# Mutating a nanobody against Peptidase S24-like

The target is Peptidase S24-like, from Eubacterium.

Target sequence: MRTKRIQLAEMLPYMVEKLDAQGQVIFTVAGRSMMPTLRDRVDRACIVGAPDCLSKYDMPLYIRDSGQYVLHRVVKVSIDGTYVLRGDHQYFSEPGIRQDQIIGVVKGFWRGGHYISCQNPWYRLYCRIWWLFYPLRYVVLRARGHMGRLMKKTNKNS

Starting nanobody, numbered sequentially along the chain: QVQLVESGGGLVQPGGSLRLSCAASGFTFSIAIMGWYRQAPGKQRELVARFILMRSAYYADSVKGRFTISGDNAKNTVYLQMNSLKPEDTAVYYCNAREAVADENVEGDDYWGQGTQVTVSS

In silico complex, binder last:
Amino acid sequence: MRTKRIQLAEMLPYMVEKLDAQGQVIFTVAGRSMMPTLRDRVDRACIVGAPDCLSKYDMPLYIRDSGQYVLHRVVKVSIDGTYVLRGDHQYFSEPGIRQDQIIGVVKGFWRGGHYISCQNPWYRLYCRIWWLFYPLRYVVLRARGHMGRLMKKTNKNS
Amino acid sequence: QVQLVESGGGLVQPGGSLRLSCAASGFTFSIAIMGWYRQAPGKQRELVARFILMRSAYYADSVKGRFTISGDNAKNTVYLQMNSLKPEDTAVYYCNAREAVADENVEGDDYWGQGTQVTVSS
């Protein structure tokens, strides 16, 4: 928990070194932004070096201009060569992510002890279905966020 | 104590070249991004170049093709090679470093050097 967060902050040079030296690194996912696909502190992902360009549905590890490094999903490849990224559990999209910000990309992941390649046809179908239902998830997640702000406001007034 | 020390500025004629360097020390966390910004008199500070994880470079459109950022991981130092300098490149050049952060709700700490003057003049 706390030890994992401190270790993760120190892990970036290690991850980059492993990617450069061995071509891959295996990492336990932290955070809820990729739920339900990757469960917080349960599922492991195999990350390989960034390809020359990403495709829709790829899960890159990337670094924001703010110094944060994050694992999300490509939901659009823009004409200018930038990416729109979004966590599977988020309704906000992050446009304008450049190729030079990409550290690596998920090759596959372990779910319930089973390895799932990102090239698996059933996984690729799941990605399309998840993407198609985004408008519904947007409405639901936006409504939950609104209710959460109302509850937070009520607690603050207490 | 975190320090960024710039050097290599000076006076140069149009079309000339300069090489800036920025040495970083005192960091307890990984540096995610090192970069160069510049500020001309009466103008706001603007991005010149970024060097992401000592691997990937990004350039402002105004300097693309003329400036090159590079680094020496062993010395925690980045360089800005400035070629084909123009009078409009005259500014104080600042080194910047942004720490890496795993928490998506917290921005990395941001550090600045003292600046080095670059003057492009006949």

All structures and binding outcomes here come from computation rather than measurement.

## Round 1: Ile52 to Val

Binder Ile52, in CDR2, rests against target Asp100 and Gln101. With valine there, the modelled complex stays about as stable as before, and the parent sequence stands. The shorter side chain only grazes target Ile63 and Asp100, suggesting that isoleucine's packing contributes little.

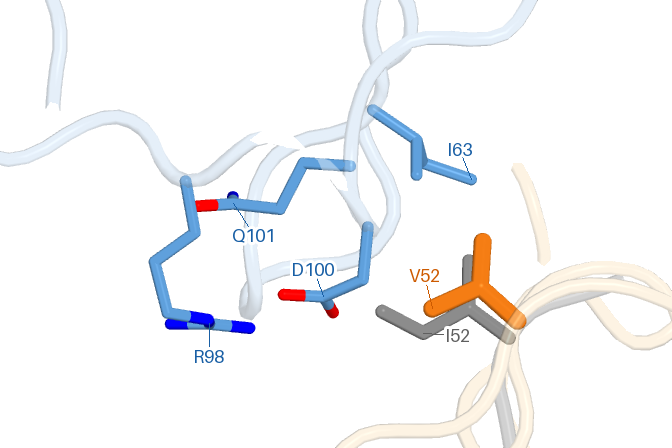
Ile52 to Val near target Ile63, Asp100 and Gln101, with the old side chain gray, the new one orange and target residues blue. Throughout, dashed lines are the polar contacts of just the one model drawn; a bond that most other predictions lack is treated as absent in the text.

## Round 2: Arg50 to Val, Tyr58 to Glu

In CDR2, Arg50 forms a salt bridge with target Asp65, close to the like-charged target Arg98, which Tyr58 touches. The binder takes valine and glutamate, respectively. What follows is a predicted impairment of binding, and both are dropped. No reliable placement emerges. Losing the salt bridge is a plausible cause, though the glutamate may contribute.

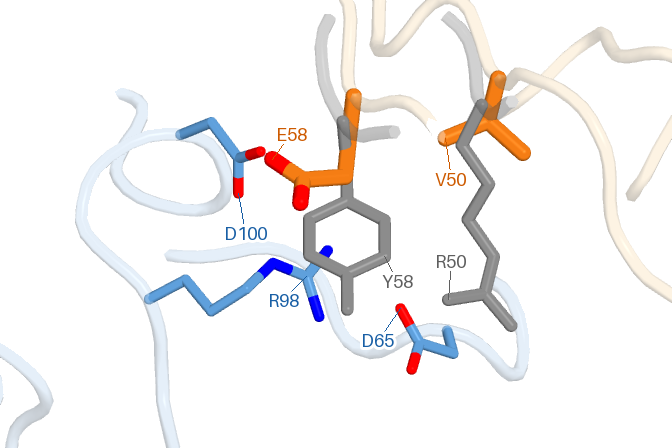
Arg50 to Val and Tyr58 to Glu, with target Asp65, Arg98 and Asp100.

## Round 3: Ile52 to Asn

Ile52, still against target Asp100 and Gln101, now becomes asparagine. Put simply, this binder is predicted to stick more tightly, and it becomes the parent sequence. Asn52 touches target Ile63 and hydrogen-bonds to both the backbone and side chain of target Asp100. An amide likely suits this polar spot better than either hydrocarbon. Elsewhere, binder Glu104 gains a hydrogen bond to target Gln90, while binder Asp103 loses one to target Gln68.

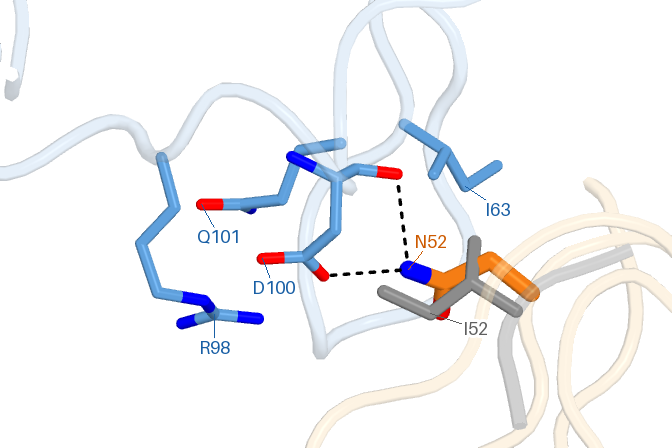
Ile52 to Asn, with target Ile63, Asp100 and Gln101.

## Round 4: Ala102 to Val, Asp103 to Tyr

In CDR3, Ala102 contacts target Leu8 and Tyr69, while Asp103 brushes target Gln68. Changing them to valine and tyrosine probably impairs binding severely, by the prediction, so neither is kept. The model cannot position this variant with confidence. The bulky tyrosine might disturb the loop, but the pair's effects are inseparable here.

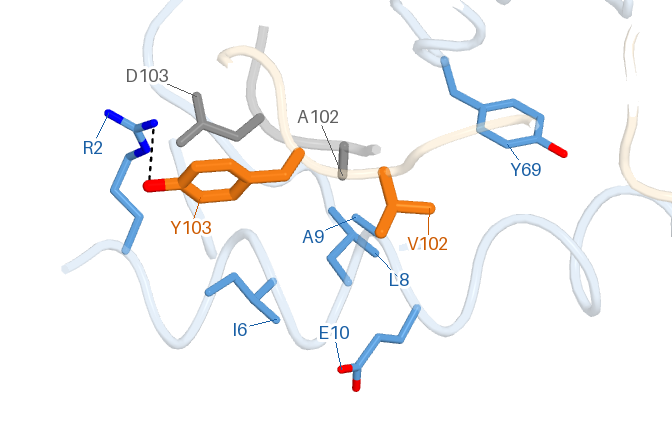
Ala102 to Val and Asp103 to Tyr, with target Leu8, Ala9, Glu10 and Tyr69.

## Round 5: Phe29 to Gly, Arg55 to Met

Phe29, in CDR1, has no steady target contact; Arg55, in CDR2, lies against target Val16 and pairs with target Asp20. Introducing glycine and methionine sharply lowers predicted affinity, and the parent sequence stays. The binding arrangement becomes uncertain. Methionine cannot make the salt bridge, and glycine may loosen CDR1; either could matter.

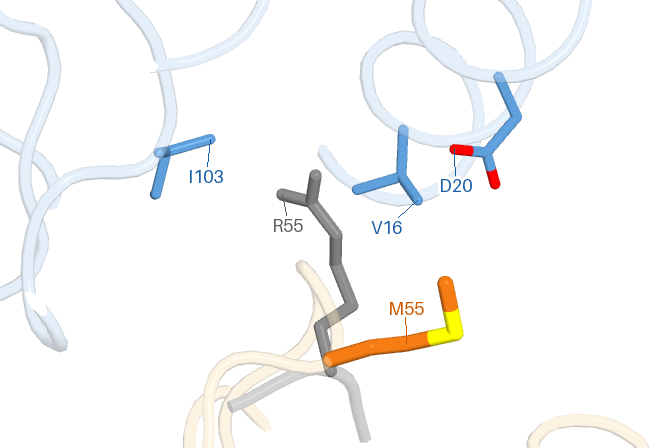
Arg55 to Met, with target Val16, Asp20 and Ile103.

## Round 6: Val101 to Thr

The backbone of Val101, in CDR3, hydrogen-bonds to the backbones of target Gly67 and Tyr69. With threonine, the computed complex holds much as before, and valine is retained. Thr101 preserves both bonds and touches target Gln68. Main-chain pairing presumably tolerates either of these similarly shaped side chains.

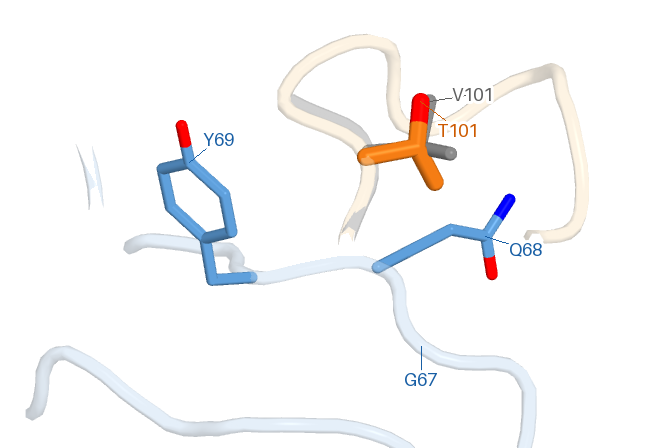
Val101 to Thr, with target Gly67, Gln68 and Tyr69.

## Round 7: Ala100 to Glu

Ala100, in CDR3, sits against the ring of target Tyr69 and is changed to glutamate. The predicted result is a large loss of binding, so alanine stays. No dependable complex is found. A long, charged side chain probably fits poorly where a methyl group meets an aromatic residue.

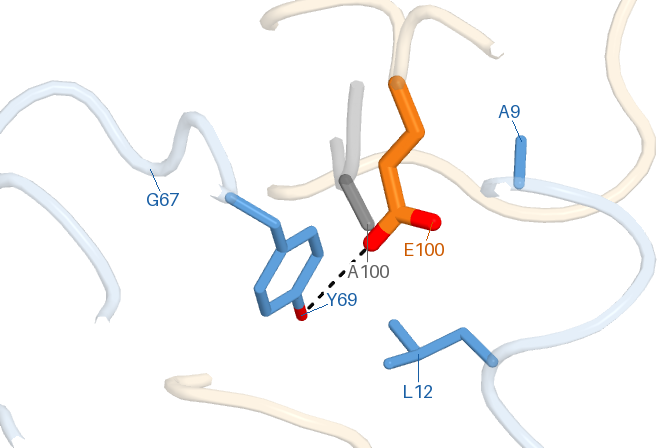
Ala100 to Glu, with target Ala9, Leu12, Gly67 and Tyr69.

## Round 8: Arg50 to Asp

Binder Arg50, the salt-bridge partner of target Asp65, becomes aspartate. This binder is expected to stick far less tightly and is discarded. Its placement is unresolved, but the reversal likely trades attraction to Asp65 for repulsion, outweighing any benefit near target Arg98.

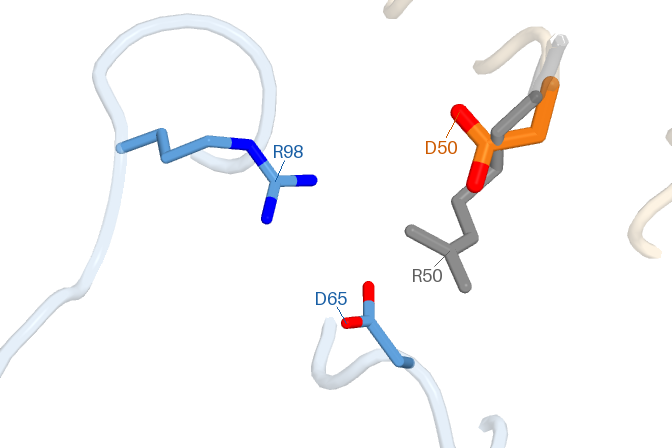
Arg50 to Asp, laid onto the parent's pose, with target Asp65 and Arg98.

## Round 9: Leu53 to Phe, Gly108 to Val

Leu53, in CDR2, contacts the hydrophobic target residues Leu12 and Ile103; Gly108, in CDR3, shares a main-chain hydrogen bond with target Ser66. Phenylalanine and valine at these positions greatly impair modelled binding, and neither carries forward. There is no trustworthy structure to inspect. Both add bulk, so crowding at either site is possible.

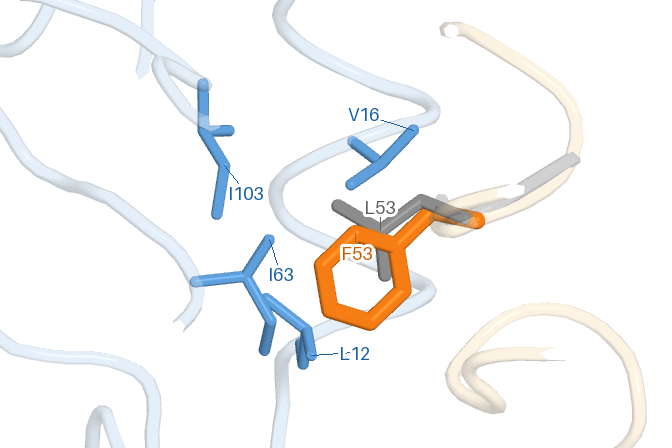
Leu53 to Phe, laid onto the parent's pose, with target Leu12, Val16, Ile63 and Ile103.

## Round 10: Phe29 to Ile, Tyr58 to Asn

Phe29 makes no consistent target contact, whereas Tyr58 now touches target Arg98 and Asp100. Introducing isoleucine and asparagine raises predicted affinity, giving a new parent sequence. Ile29 likewise stays clear of the target, and Asn58 keeps both neighbors. Binder Ile31 gains contact with target Pro13, while a few contacts lapse, including binder Ala32 with target Ile63. These shifts do not clearly explain the gain or assign it to one mutation.

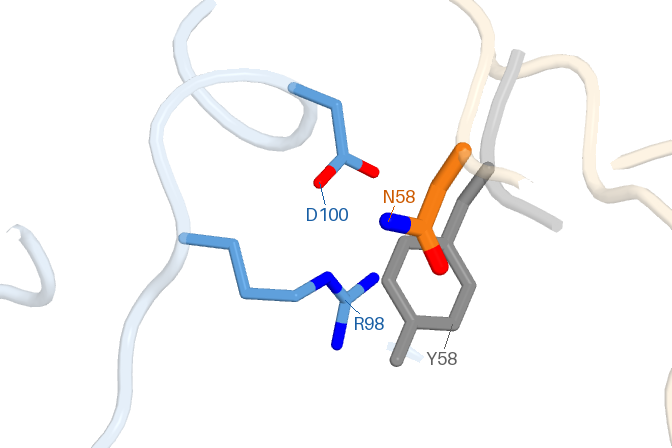
Tyr58 to Asn, with target Arg98 and Asp100.

## Round 11: Ile31 to Val, Glu107 to Arg

Ile31, in CDR1, touches target Pro13, and Glu107, in CDR3, touches target Ser66. With valine and arginine, the predicted complex is about as strong as before, so the parent sequence stands. Both contacts persist, Val31 adds target Leu12, and binder Arg98 hydrogen-bonds to the target Asp65 backbone. Charge at binder position 107 appears to matter little, unless the mutations offset each other.

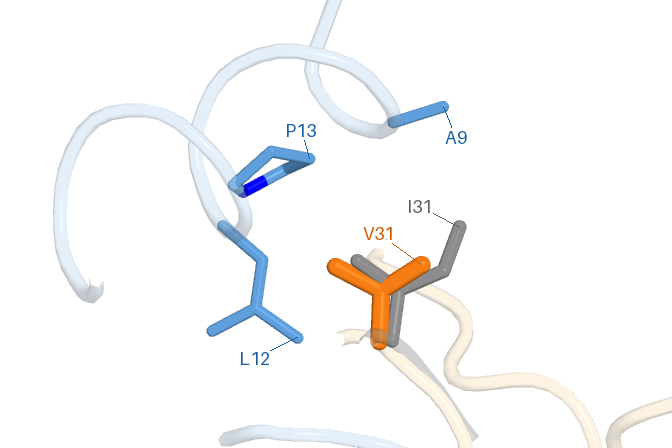
Ile31 to Val, with target Ala9, Leu12 and Pro13.

## Round 12: Arg98 to Tyr

The binder's own Arg98, in CDR3, lies along target Ser66 and Gly67 and is replaced by tyrosine. Predicted binding suffers heavily, and arginine stays. Tyr98 keeps only the Ser66 contact. A rigid ring may follow this surface less well than flexible arginine, though that small contact change hardly explains so large a drop.

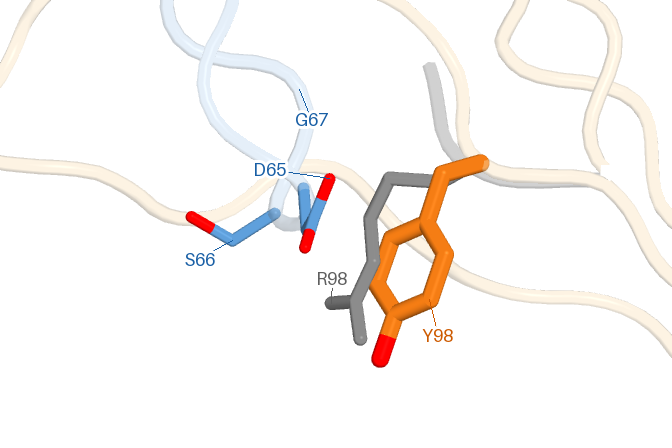
Binder Arg98 to Tyr, with target Asp65, Ser66 and Gly67.

## Round 13: Asp103 to Asn, Gly108 to Gln

Asp103 skims target Gln68, and Gly108 bonds to the target Ser66 backbone. With asparagine and glutamine, the binder is predicted to hold much more loosely, and the pair is dropped. Asn103 remains peripheral, but Gln108 loses the hydrogen bond. Binder Ala100 also leaves target Tyr69, and the binder Glu104 backbone loses bonds to target Arg64 and Gln68. CDR3 seems to shift, plausibly because glycine is gone, although neither mutation is isolated.

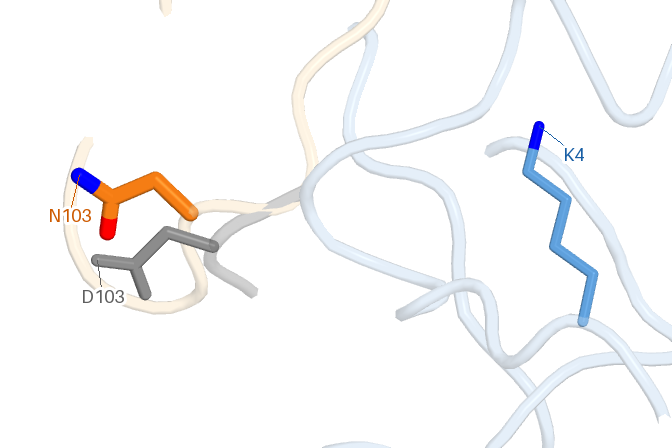
Asp103 to Asn, with target Lys4.

## Round 14: Ser56 to Tyr, Gly108 to Ser

Ser56, in CDR2, hydrogen-bonds to the target Asp100 backbone, as Gly108 does to that of target Ser66. Tyrosine and serine here probably weaken binding greatly, according to the model, and neither is kept. Tyr56 bonds to the target Ile103 backbone instead. Ser108 retains its bond, yet binder Glu104 again loses target Gln68. Leaving Asp100, disturbing CDR3, or both could be responsible.

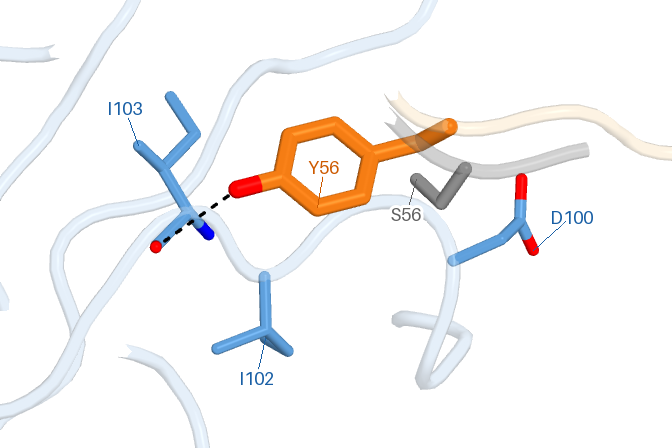
Ser56 to Tyr, with target Asp100, Ile102 and Ile103.

## Round 15: Thr28 to Ile, Ile31 to Arg, Ala102 to Val

Thr28, in CDR1, has no steady target contact, Ile31 touches target Pro13, and Ala102 meets target Leu8 and Tyr69. Introducing isoleucine, arginine and valine, respectively, raises computed affinity, and all three enter the parent sequence.

Ile28 stays off the interface. Arg31 contacts target Pro13 and Tyr14 and forms a salt bridge with Glu17 on that helix. Val102 reaches target Ala9, Glu10, Pro13 and Tyr69. Charge pairing and broader packing may both help, though neither is tested alone. Valine is evidently tolerated here, which casts suspicion on the tyrosine in round 4.

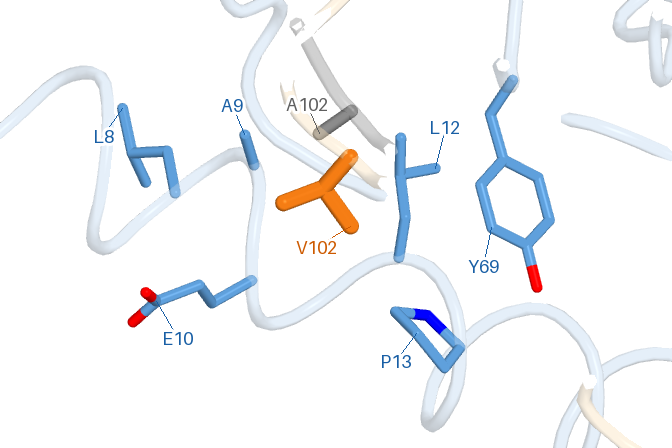
Ala102 to Val, with target Leu8, Ala9, Glu10, Pro13 and Tyr69.

## Round 16: Arg31 to Asp, Asn58 to Asp, Arg98 to Thr

Binder Arg31 pairs with target Glu17, Asn58 touches target Asp100, and binder Arg98 touches target Ser66. Owing to the two aspartates and the threonine, the predicted complex weakens drastically, and the parent sequence stays. No convincing placement results. Each aspartate would face a target acid, so repulsion is likely, though losing Arg98 may also count.

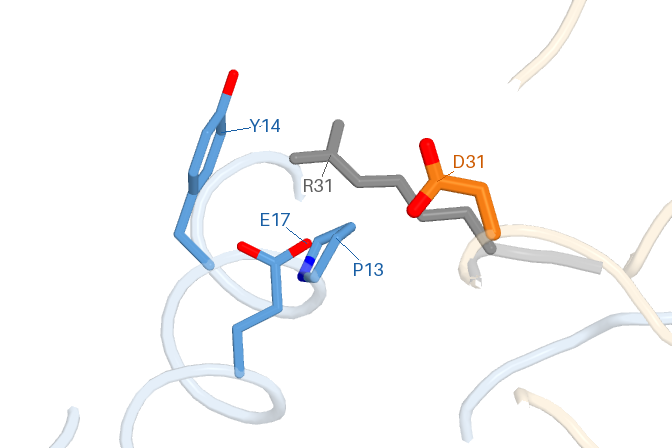
Arg31 to Asp, laid onto the parent's pose, with target Pro13, Tyr14 and Glu17.

## Round 17: Asn52 to Lys, Leu53 to Phe

Asn52 hydrogen-bonds to target Asp100, while Leu53 now nestles among target Ile63, Tyr69 and Ile103. The binder receives lysine and phenylalanine. A steep fall in predicted binding follows, and both are dropped. The model finds no clear way to seat it. Lysine may be too long to reproduce the amide's bonds, and phenylalanine, as in round 9, may overfill its site.

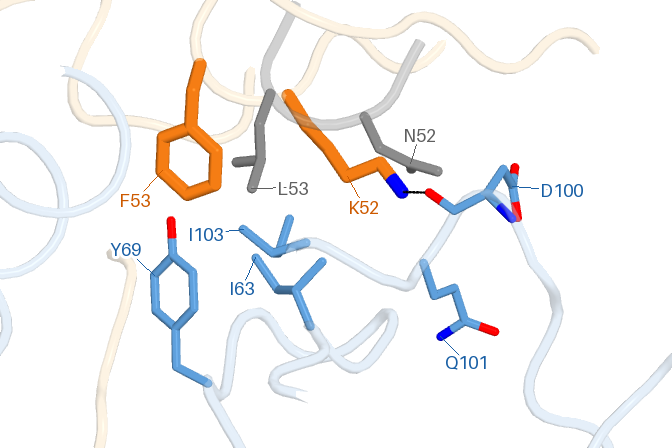
Asn52 to Lys and Leu53 to Phe, with target Ile63, Tyr69, Asp100, Gln101 and Ile103.

## Round 18: Ile33 to Arg, Arg50 to Ile

Ile33, in CDR1, contacts target Ile63 and Asp65, and Arg50 pairs with that aspartate. Put simply, exchanging their residue types is predicted to loosen the binder's grip, so the parent sequence stands. Arg33 takes over the salt bridge but loses Ile63, while Ile50 scarcely reaches the target. Supplying the charge from another position apparently does not replace the original arrangement.

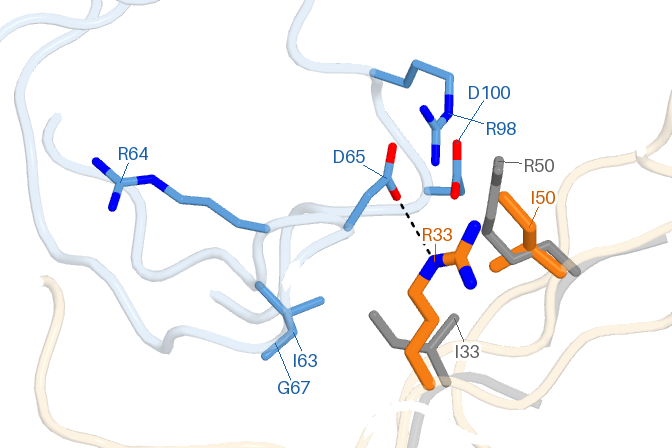
Ile33 to Arg and Arg50 to Ile, with target Ile63, Asp65 and Arg98.

## What this target wants from a binder

The best design comes from round 15 and carries Ile28, Ile29, Arg31, Asn52, Asn58 and Val102. Its interface is confidently modelled, and its predicted binding far exceeds that of the start.

Final sequence: QVQLVESGGGLVQPGGSLRLSCAASGFIISRAIMGWYRQAPGKQRELVARFNLMRSANYADSVKGRFTISGDNAKNTVYLQMNSLKPEDTAVYYCNAREAVVDENVEGDDYWGQGTQVTVSS

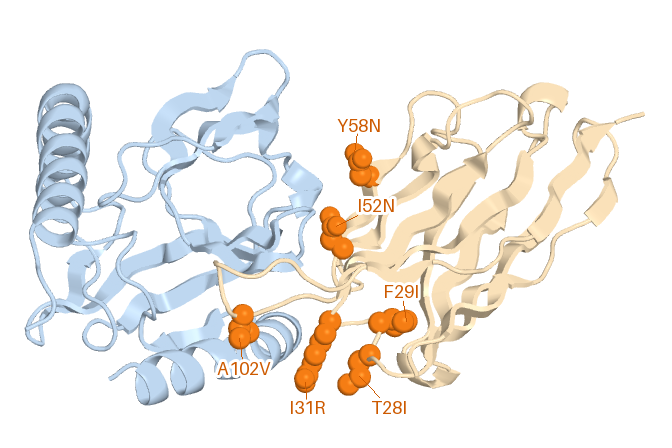
The whole final complex, with the target pale blue, the binder pale orange and side chains that differ from the start as orange spheres.

The predictions favor binder arginines at 31, 50 and 55, facing target Glu17, Asp65 and Asp20. Around target Asp100, they favor small, neutral polar side chains: Asn52, Ser56 and Asn58, with the clearest evidence for Asn52. Modest hydrophobic residues supply the packing, with binder Ile33 and Leu53 against target Ile63, and Ala100 and Val102 against target Tyr69.

CDR3 adds main-chain bonds to target Ser66, Gly67 and Tyr69. Here the models favor keeping binder Arg98 and Gly108, while position 101 accepts valine or threonine. They disfavor acids at binder positions 31, 50, 58 and 100, and added bulk at 53, 56 and 108, although among these substitutions only those at 50 and 100 were tested alone.